The target was a nuclear transport factor 2 family protein from Tistrella, possibly a single domain of it: MSAHPPRLISPAPVIRHWITAVNTGNSEALRACFATDAIVTDGSRTIRGLPSIGAWAAHEIFAPRLSMHPIMGREHDDGSDQLVDMLVDGDIDRTGLPDPLIMTLRFTITGALIARLVITLSQRQ

The starting binder was a nanobody, numbered here sequentially along its chain: QVQLQESGGGLVQPGGSLRLSCAASGSVTRLFQAGWYRQAPGKQREQVATIRPDGSTNYADSVKGRFTISRDNAKNTVYLQMNSLKPEDTAVYYCNAFAIDYDYYAYLSWGQGTQVTVSS

The site centred on the target's strand residues His69, Pro70 and Leu87 and loop residues Ile71, Met72, Asp99 and Pro100. The binder's CDR3 lay along residues 69 to 72, CDR1 reached across Leu87, and CDR2 formed a salt bridge with Asp99. All structures and outcomes were computed rather than measured, with each effect judged by comparing predicted interfaces.

## Tyrosine 107 to proline

Replacing the binder's tyrosine 107 with proline ranked far lower than the starting design. Tyr107, in CDR3, had rested against the target's Met72, whereas the candidate could not be placed reliably. Proline removes the aromatic ring and constrains the backbone, which may have disturbed neighbouring Ala106 and its backbone hydrogen bonds to the target.

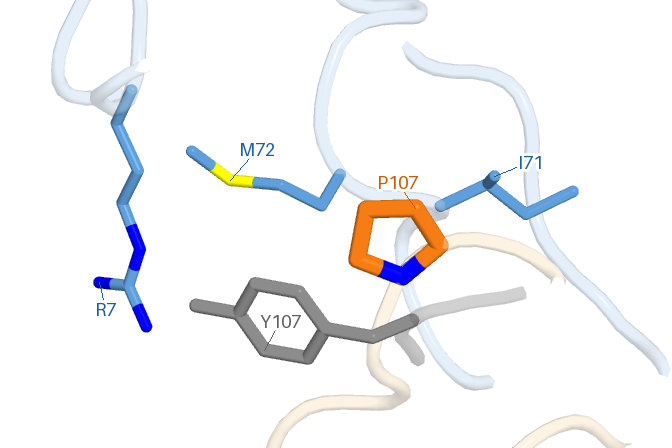
Tyrosine 107 to proline, laid onto the earlier pose near Ile71 and Met72, with the old side chain gray, the new one orange and target residues blue. Each close-up shows one of several predicted models, with close polar atoms joined by dashes; the discussion ignores those that don't recur across predictions.

## Phenylalanine 32 to leucine

Changing phenylalanine 32 to leucine in CDR1 improved predicted binding, and this candidate became the running best. Leu32 kept the contact with the target's Leu87 but exchanged Asp89 for His69. The binder's Gln47, Thr50 and Asn58 gained contacts with the target's Asp99, although its Tyr104 lost some elsewhere. The smaller side chain may have let the nanobody settle more favorably against the Asp99 loop.

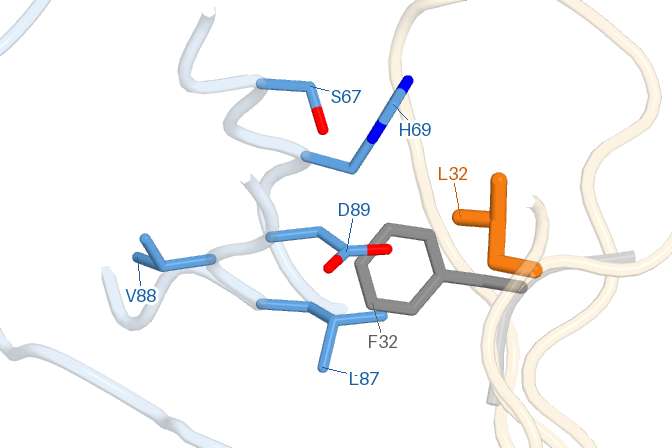
Phenylalanine 32 to leucine, near the target's His69, Leu87 and Asp89.

## Leucine 32 to tyrosine

With leucine 32 changed to tyrosine, the candidate ranked lower than the running best. Like the original phenylalanine, Tyr32 lay against the target's Leu87 and Asp89 instead of His69. The binder shifted, and its Gln47 and Thr50 lost their hydrogen bonds to Asp99, suggesting that an aromatic ring fitted here less well than leucine.

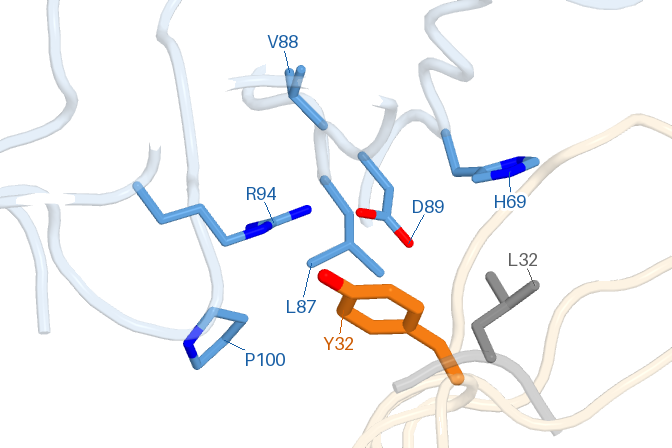
Leucine 32 to tyrosine, with the target's His69, Leu87, Asp89 and Pro100.

## Arginine 52 to lysine, proline 53 to glutamine

The CDR2 replacements arginine 52 to lysine and proline 53 to glutamine were predicted to weaken binding greatly. Lys52 preserved the salt bridge with the target's Asp99 but lost arginine's packing against Asp89 and Arg94. Gln53 made no lasting contact where proline had grazed Asp89. The binder moved, again losing the Gln47 and Thr50 bonds. Keeping the charge was not enough, though either replacement could have been responsible.

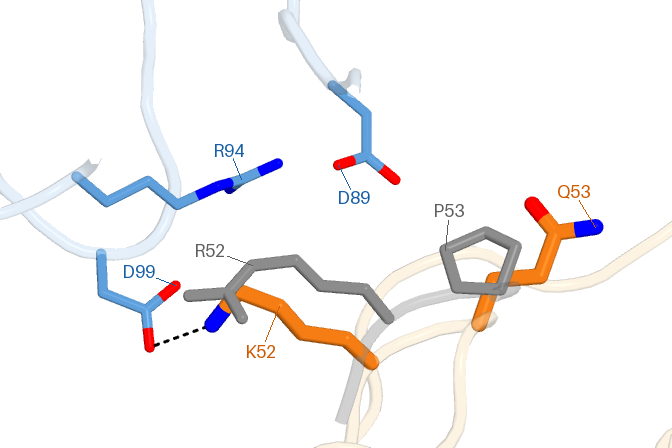
Arginine 52 to lysine and proline 53 to glutamine, near the target's Asp89, Arg94 and Asp99.

## Tyrosine 105 to asparagine, tyrosine 107 to tryptophan

The modelled interface deteriorated sharply when tyrosine 105 to asparagine was paired with tyrosine 107 to tryptophan. Tyr105 had covered the target's Pro70, Met72 and Glu75 and hydrogen-bonded to Glu75; the shorter asparagine reached only Met72. Trp107 still met Met72, but the binder shifted. Losing the broad ring at 105 was a plausible cause, although the tryptophan may have contributed.

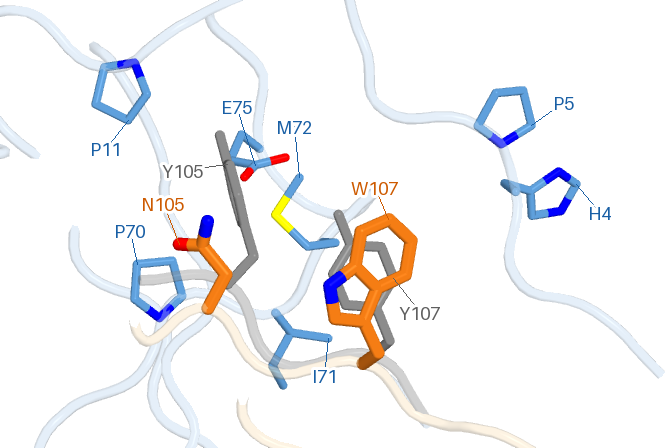
Tyrosine 105 to asparagine and tyrosine 107 to tryptophan, around the target's Pro70, Met72 and Glu75.

## Leucine 32 to tyrosine, phenylalanine 98 to tryptophan

Combining leucine 32 to tyrosine with phenylalanine 98 to tryptophan reduced predicted binding. Tyr32 hydrogen-bonded to the target's Asp89, and Trp98 in CDR3 added Ile102 to phenylalanine's contacts with Ile71, Leu87 and Pro100. Yet the binder shifted and gave up the Gln47 and Thr50 bonds to Asp99, just as with Tyr32 alone. The extra local contacts apparently did not compensate.

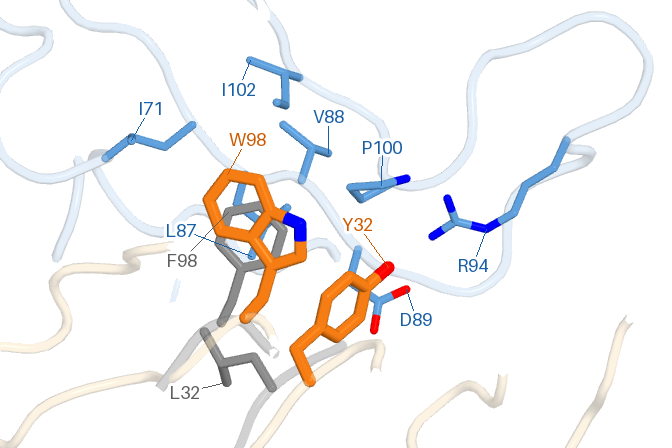
Leucine 32 to tyrosine and phenylalanine 98 to tryptophan, by the target's Ile71, Leu87, Asp89 and Ile102.

## Aspartate 103 to serine

Changing aspartate 103 to serine left predicted binding essentially unchanged. This CDR3 aspartate had only brushed the target's His69, and serine made no persistent contact, so the charge seemed to contribute little.

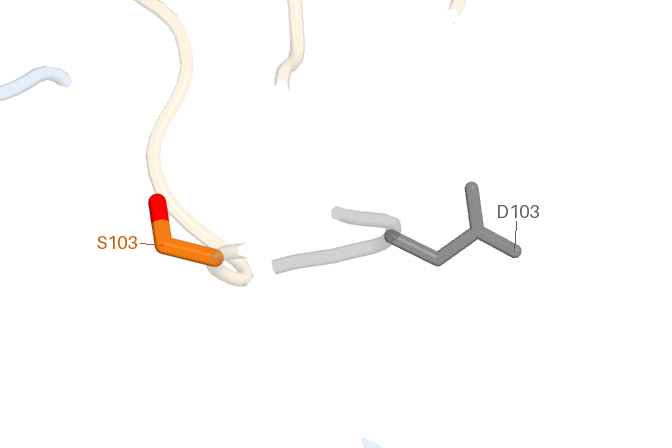
Aspartate 103 to serine, with the old binder laid onto the new pose and no target residue close enough to draw.

## Tyrosine 102 to phenylalanine

The candidate carrying tyrosine 102 to phenylalanine ranked about level with the running best. Neither ring engaged the target consistently, so removing the hydroxyl cost no interaction.

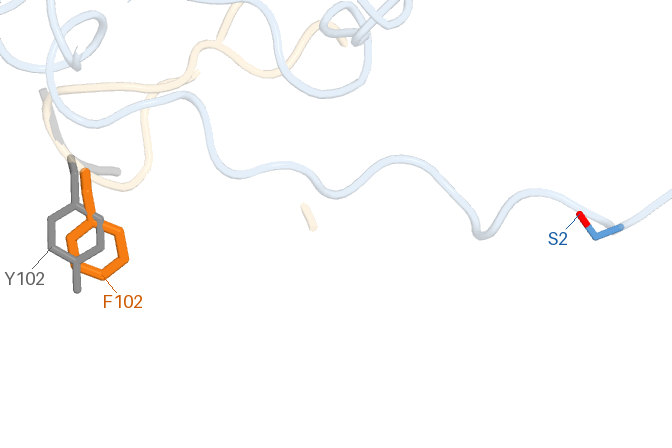
Tyrosine 102 to phenylalanine, with the target's Ser2.

## Aspartate 101 to tryptophan, tyrosine 104 to valine

Together, aspartate 101 to tryptophan and tyrosine 104 to valine made little difference to the ranking. Asp101, paired with the target's Arg7 at the start, had no stable partner in the running best, and tryptophan merely grazed His4. Val104 retained tyrosine's contacts with the target's Ile19 and Pro70 but lost Arg16. A small hydrophobic side chain seemed adequate in this pairing.

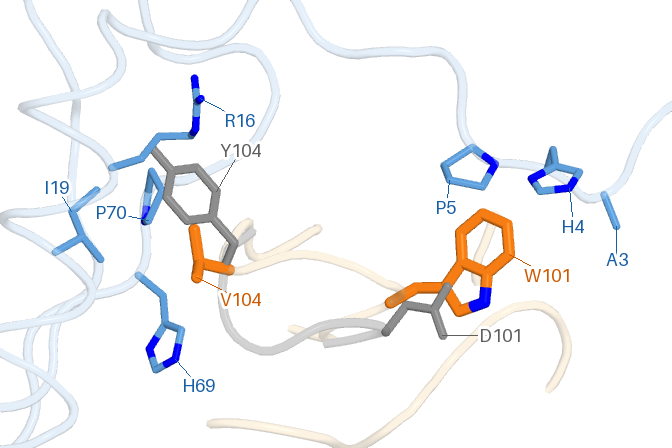
Aspartate 101 to tryptophan and tyrosine 104 to valine, near the target's His4, Arg16, Ile19 and Pro70.

## Leucine 108 to tyrosine

Replacing leucine 108 with tyrosine was expected to reduce affinity. Neither side chain held a contact with the target, but the binder's Tyr104 traded Arg16 and Pro70 for Thr20, Asn23 and His69. The effect may have been indirect, and the contacts did not clearly explain it.

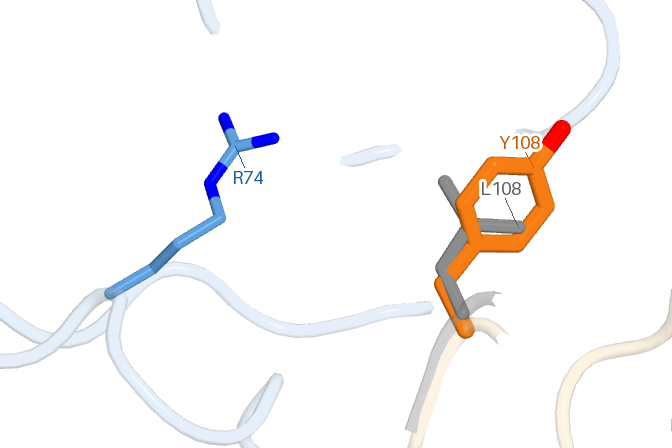
Leucine 108 to tyrosine, with the target's Arg74.

## Aspartate 101 to proline, tyrosine 104 to histidine

Predicted binding stayed about the same with aspartate 101 to proline and tyrosine 104 to histidine. Position 101 remained out of contact, while His104 kept only the target's Pro70, giving up Arg16 and Ile19. Those two helix contacts therefore appeared dispensable here.

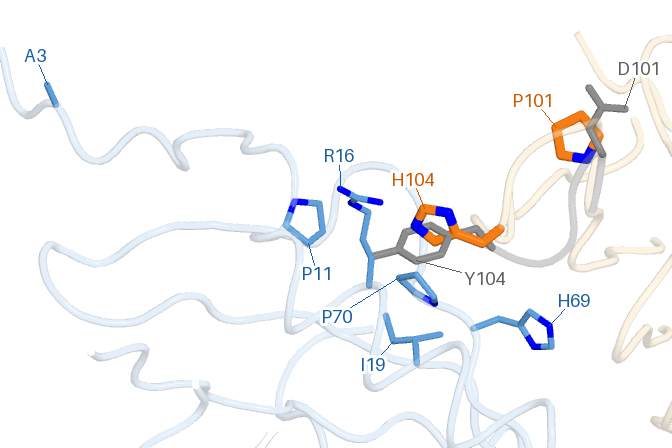
Aspartate 101 to proline and tyrosine 104 to histidine, near the target's Arg16, Ile19 and Pro70.

## Glutamine 33 to tryptophan, aspartate 101 to leucine

The candidate with glutamine 33 to tryptophan and aspartate 101 to leucine was predicted to bind more tightly and became the running best, retaining Leu32. In CDR1, Trp33 kept glutamine's hydrogen bond to the target's Asp99 and its contact with Pro100, and added packing against Leu87 and Asp99. The binder's Pro53 also settled against Asp89, while Asn58 lost its bond to Asp99.

Tryptophan offers both a hydrogen-bond donor and a broad nonpolar face, which suits an acid beside a hydrophobic patch. Since Leu101 made no regular contact, Trp33 was the likelier contributor, but it was not tested alone.

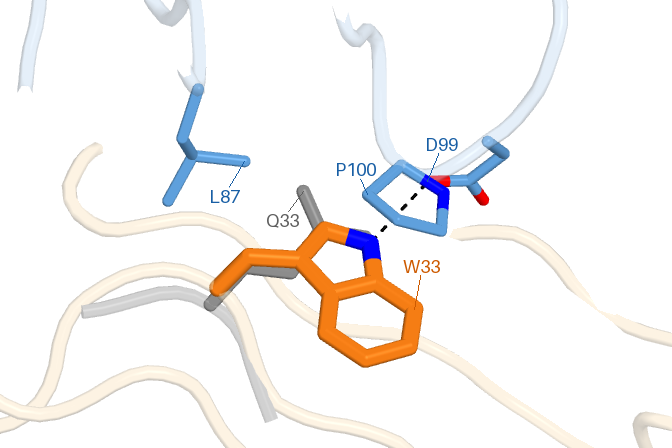
Glutamine 33 to tryptophan, with the target's Leu87, Asp99 and Pro100.

## Tryptophan 33 to tyrosine, alanine 106 to valine

Changing tryptophan 33 to tyrosine along with alanine 106 to valine ranked far lower. No dependable binding arrangement emerged, so the new contacts were unknown. Trp33 had spanned the target's Leu87, Asp99 and Pro100, and Ala106 had formed backbone hydrogen bonds with Pro70 and Met72. Either the altered ring or the branched valine might have disrupted these anchors.

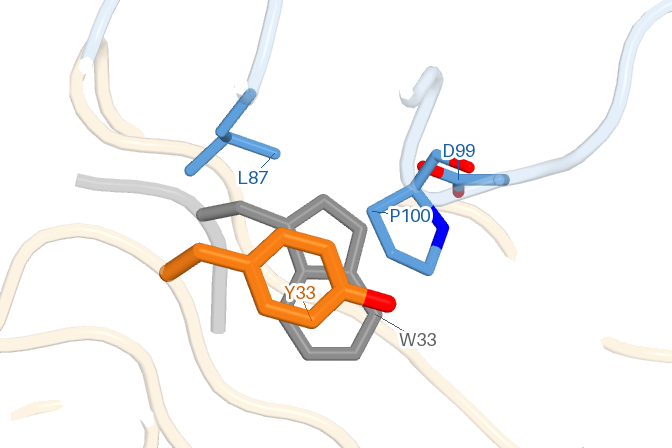
Tryptophan 33 to tyrosine, near the target's Leu87, Asp99 and Pro100.

## Isoleucine 100 to leucine, tyrosine 104 to tryptophan

The modelled interface improved with isoleucine 100 to leucine and tyrosine 104 to tryptophan, and both joined the running best. Leu100 lay against the target's His69, as isoleucine had. Trp104 kept Arg16 and Pro70 and added Ile19, which Tyr104 had ceased to contact. Elsewhere, the binder's Phe98 gained Ile102 and its Tyr105 lost Glu75. The larger ring may have filled the space beside the helix better, but smaller residues had been tolerated there, and Leu100 may have shared the credit.

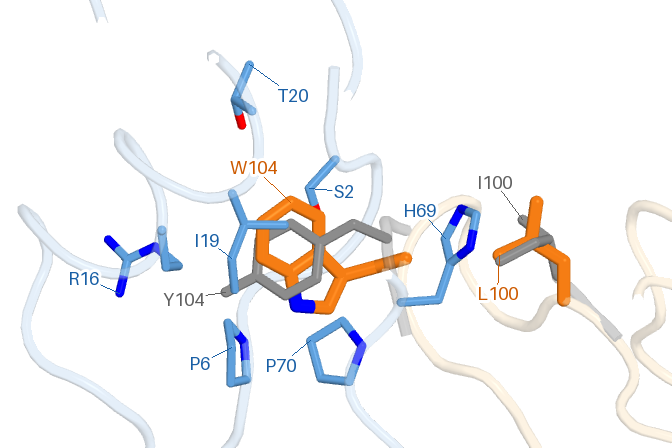
Isoleucine 100 to leucine and tyrosine 104 to tryptophan, around the target's Arg16, Ile19, His69 and Pro70.

## Alanine 106 to aspartate

Replacing alanine 106 with aspartate was expected to reduce affinity severely. Alanine had nestled against the target's Ile71 and Leu87 while its backbone bonded to Pro70 and Met72. Asp106 kept none of these contacts, and the displaced binder also lost those of Leu100 with His69 and Tyr107 with Met72. A larger, charged group probably could not fit this tight, nonpolar spot.

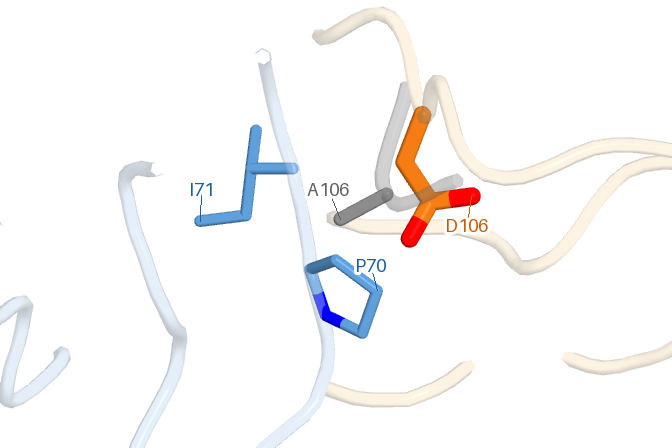
Alanine 106 to aspartate, with the old binder laid onto the new pose near the target's Pro70 and Ile71.

## Alanine 106 to histidine

The candidate with alanine 106 to histidine was predicted to bind far more weakly. His106 touched only the target's Met72, and the backbone hydrogen bonds disappeared. The binder shifted, separating its Leu32 from Leu87, Leu100 from His69 and Trp104 from Ile19. Together with the aspartate result, this suggested that bulk or polarity here prevented the backbones from pairing.

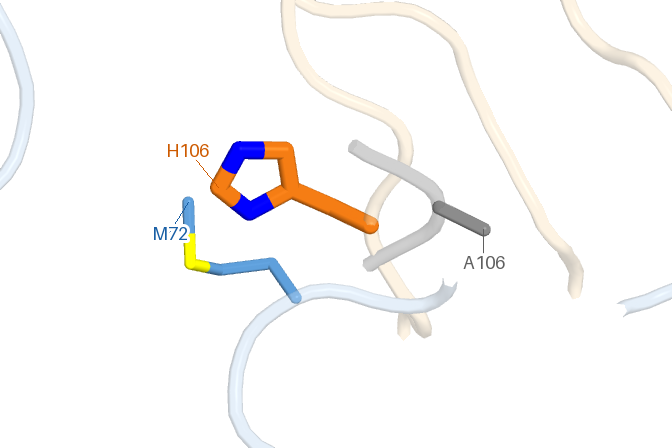
Alanine 106 to histidine, with the old binder laid onto the new pose near the target's Met72.

## What the predictions favor

The best design overall carried Leu32, Trp33, Leu100, Leu101 and Trp104. It ranked far higher than the start and had a confidently predicted interface.

Its sequence was: QVQLQESGGGLVQPGGSLRLSCAASGSVTRLLWAGWYRQAPGKQREQVATIRPDGSTNYADSVKGRFTISRDNAKNTVYLQMNSLKPEDTAVYYCNAFALLYDWYAYLSWGQGTQVTVSS

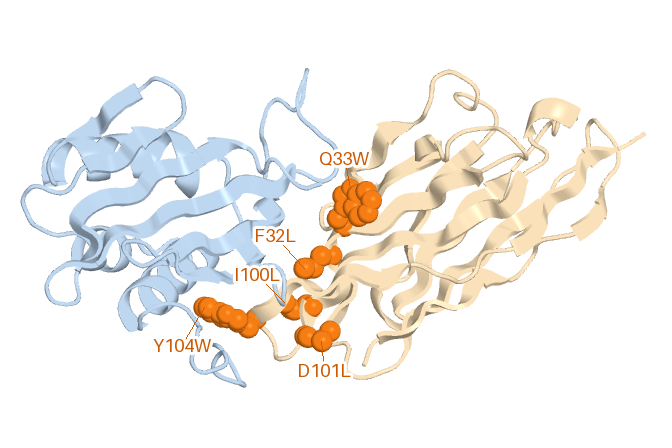
The whole final complex, with the target pale blue, the binder pale orange and side chains that differ from the start as orange spheres.

Against this target, the predictions favor backbone pairing with Pro70 and Met72 through a small residue at binder position 106, where every alanine substitute tried was part of a much poorer design. The best design flanked it with tyrosines at 105 and 107. The target's Ile71, Leu87, Pro100 and Ile102 suit nonpolar cover, supplied by Phe98, Leu32 and Trp33, with leucine preferred over an aromatic ring at 32. The target's Asp99 suits a cluster of polar partners: Trp33, Gln47, Thr50 and Arg52.

Positions 101 to 103 appeared permissive, as did 104, although the best combination placed tryptophan there and leucine at 100. The predictions argue against bulk or charge at 106, proline at 107, tyrosine at 108, replacing Arg52 and Pro53 together, and new contacts that come at the expense of the hydrogen bonds around Asp99.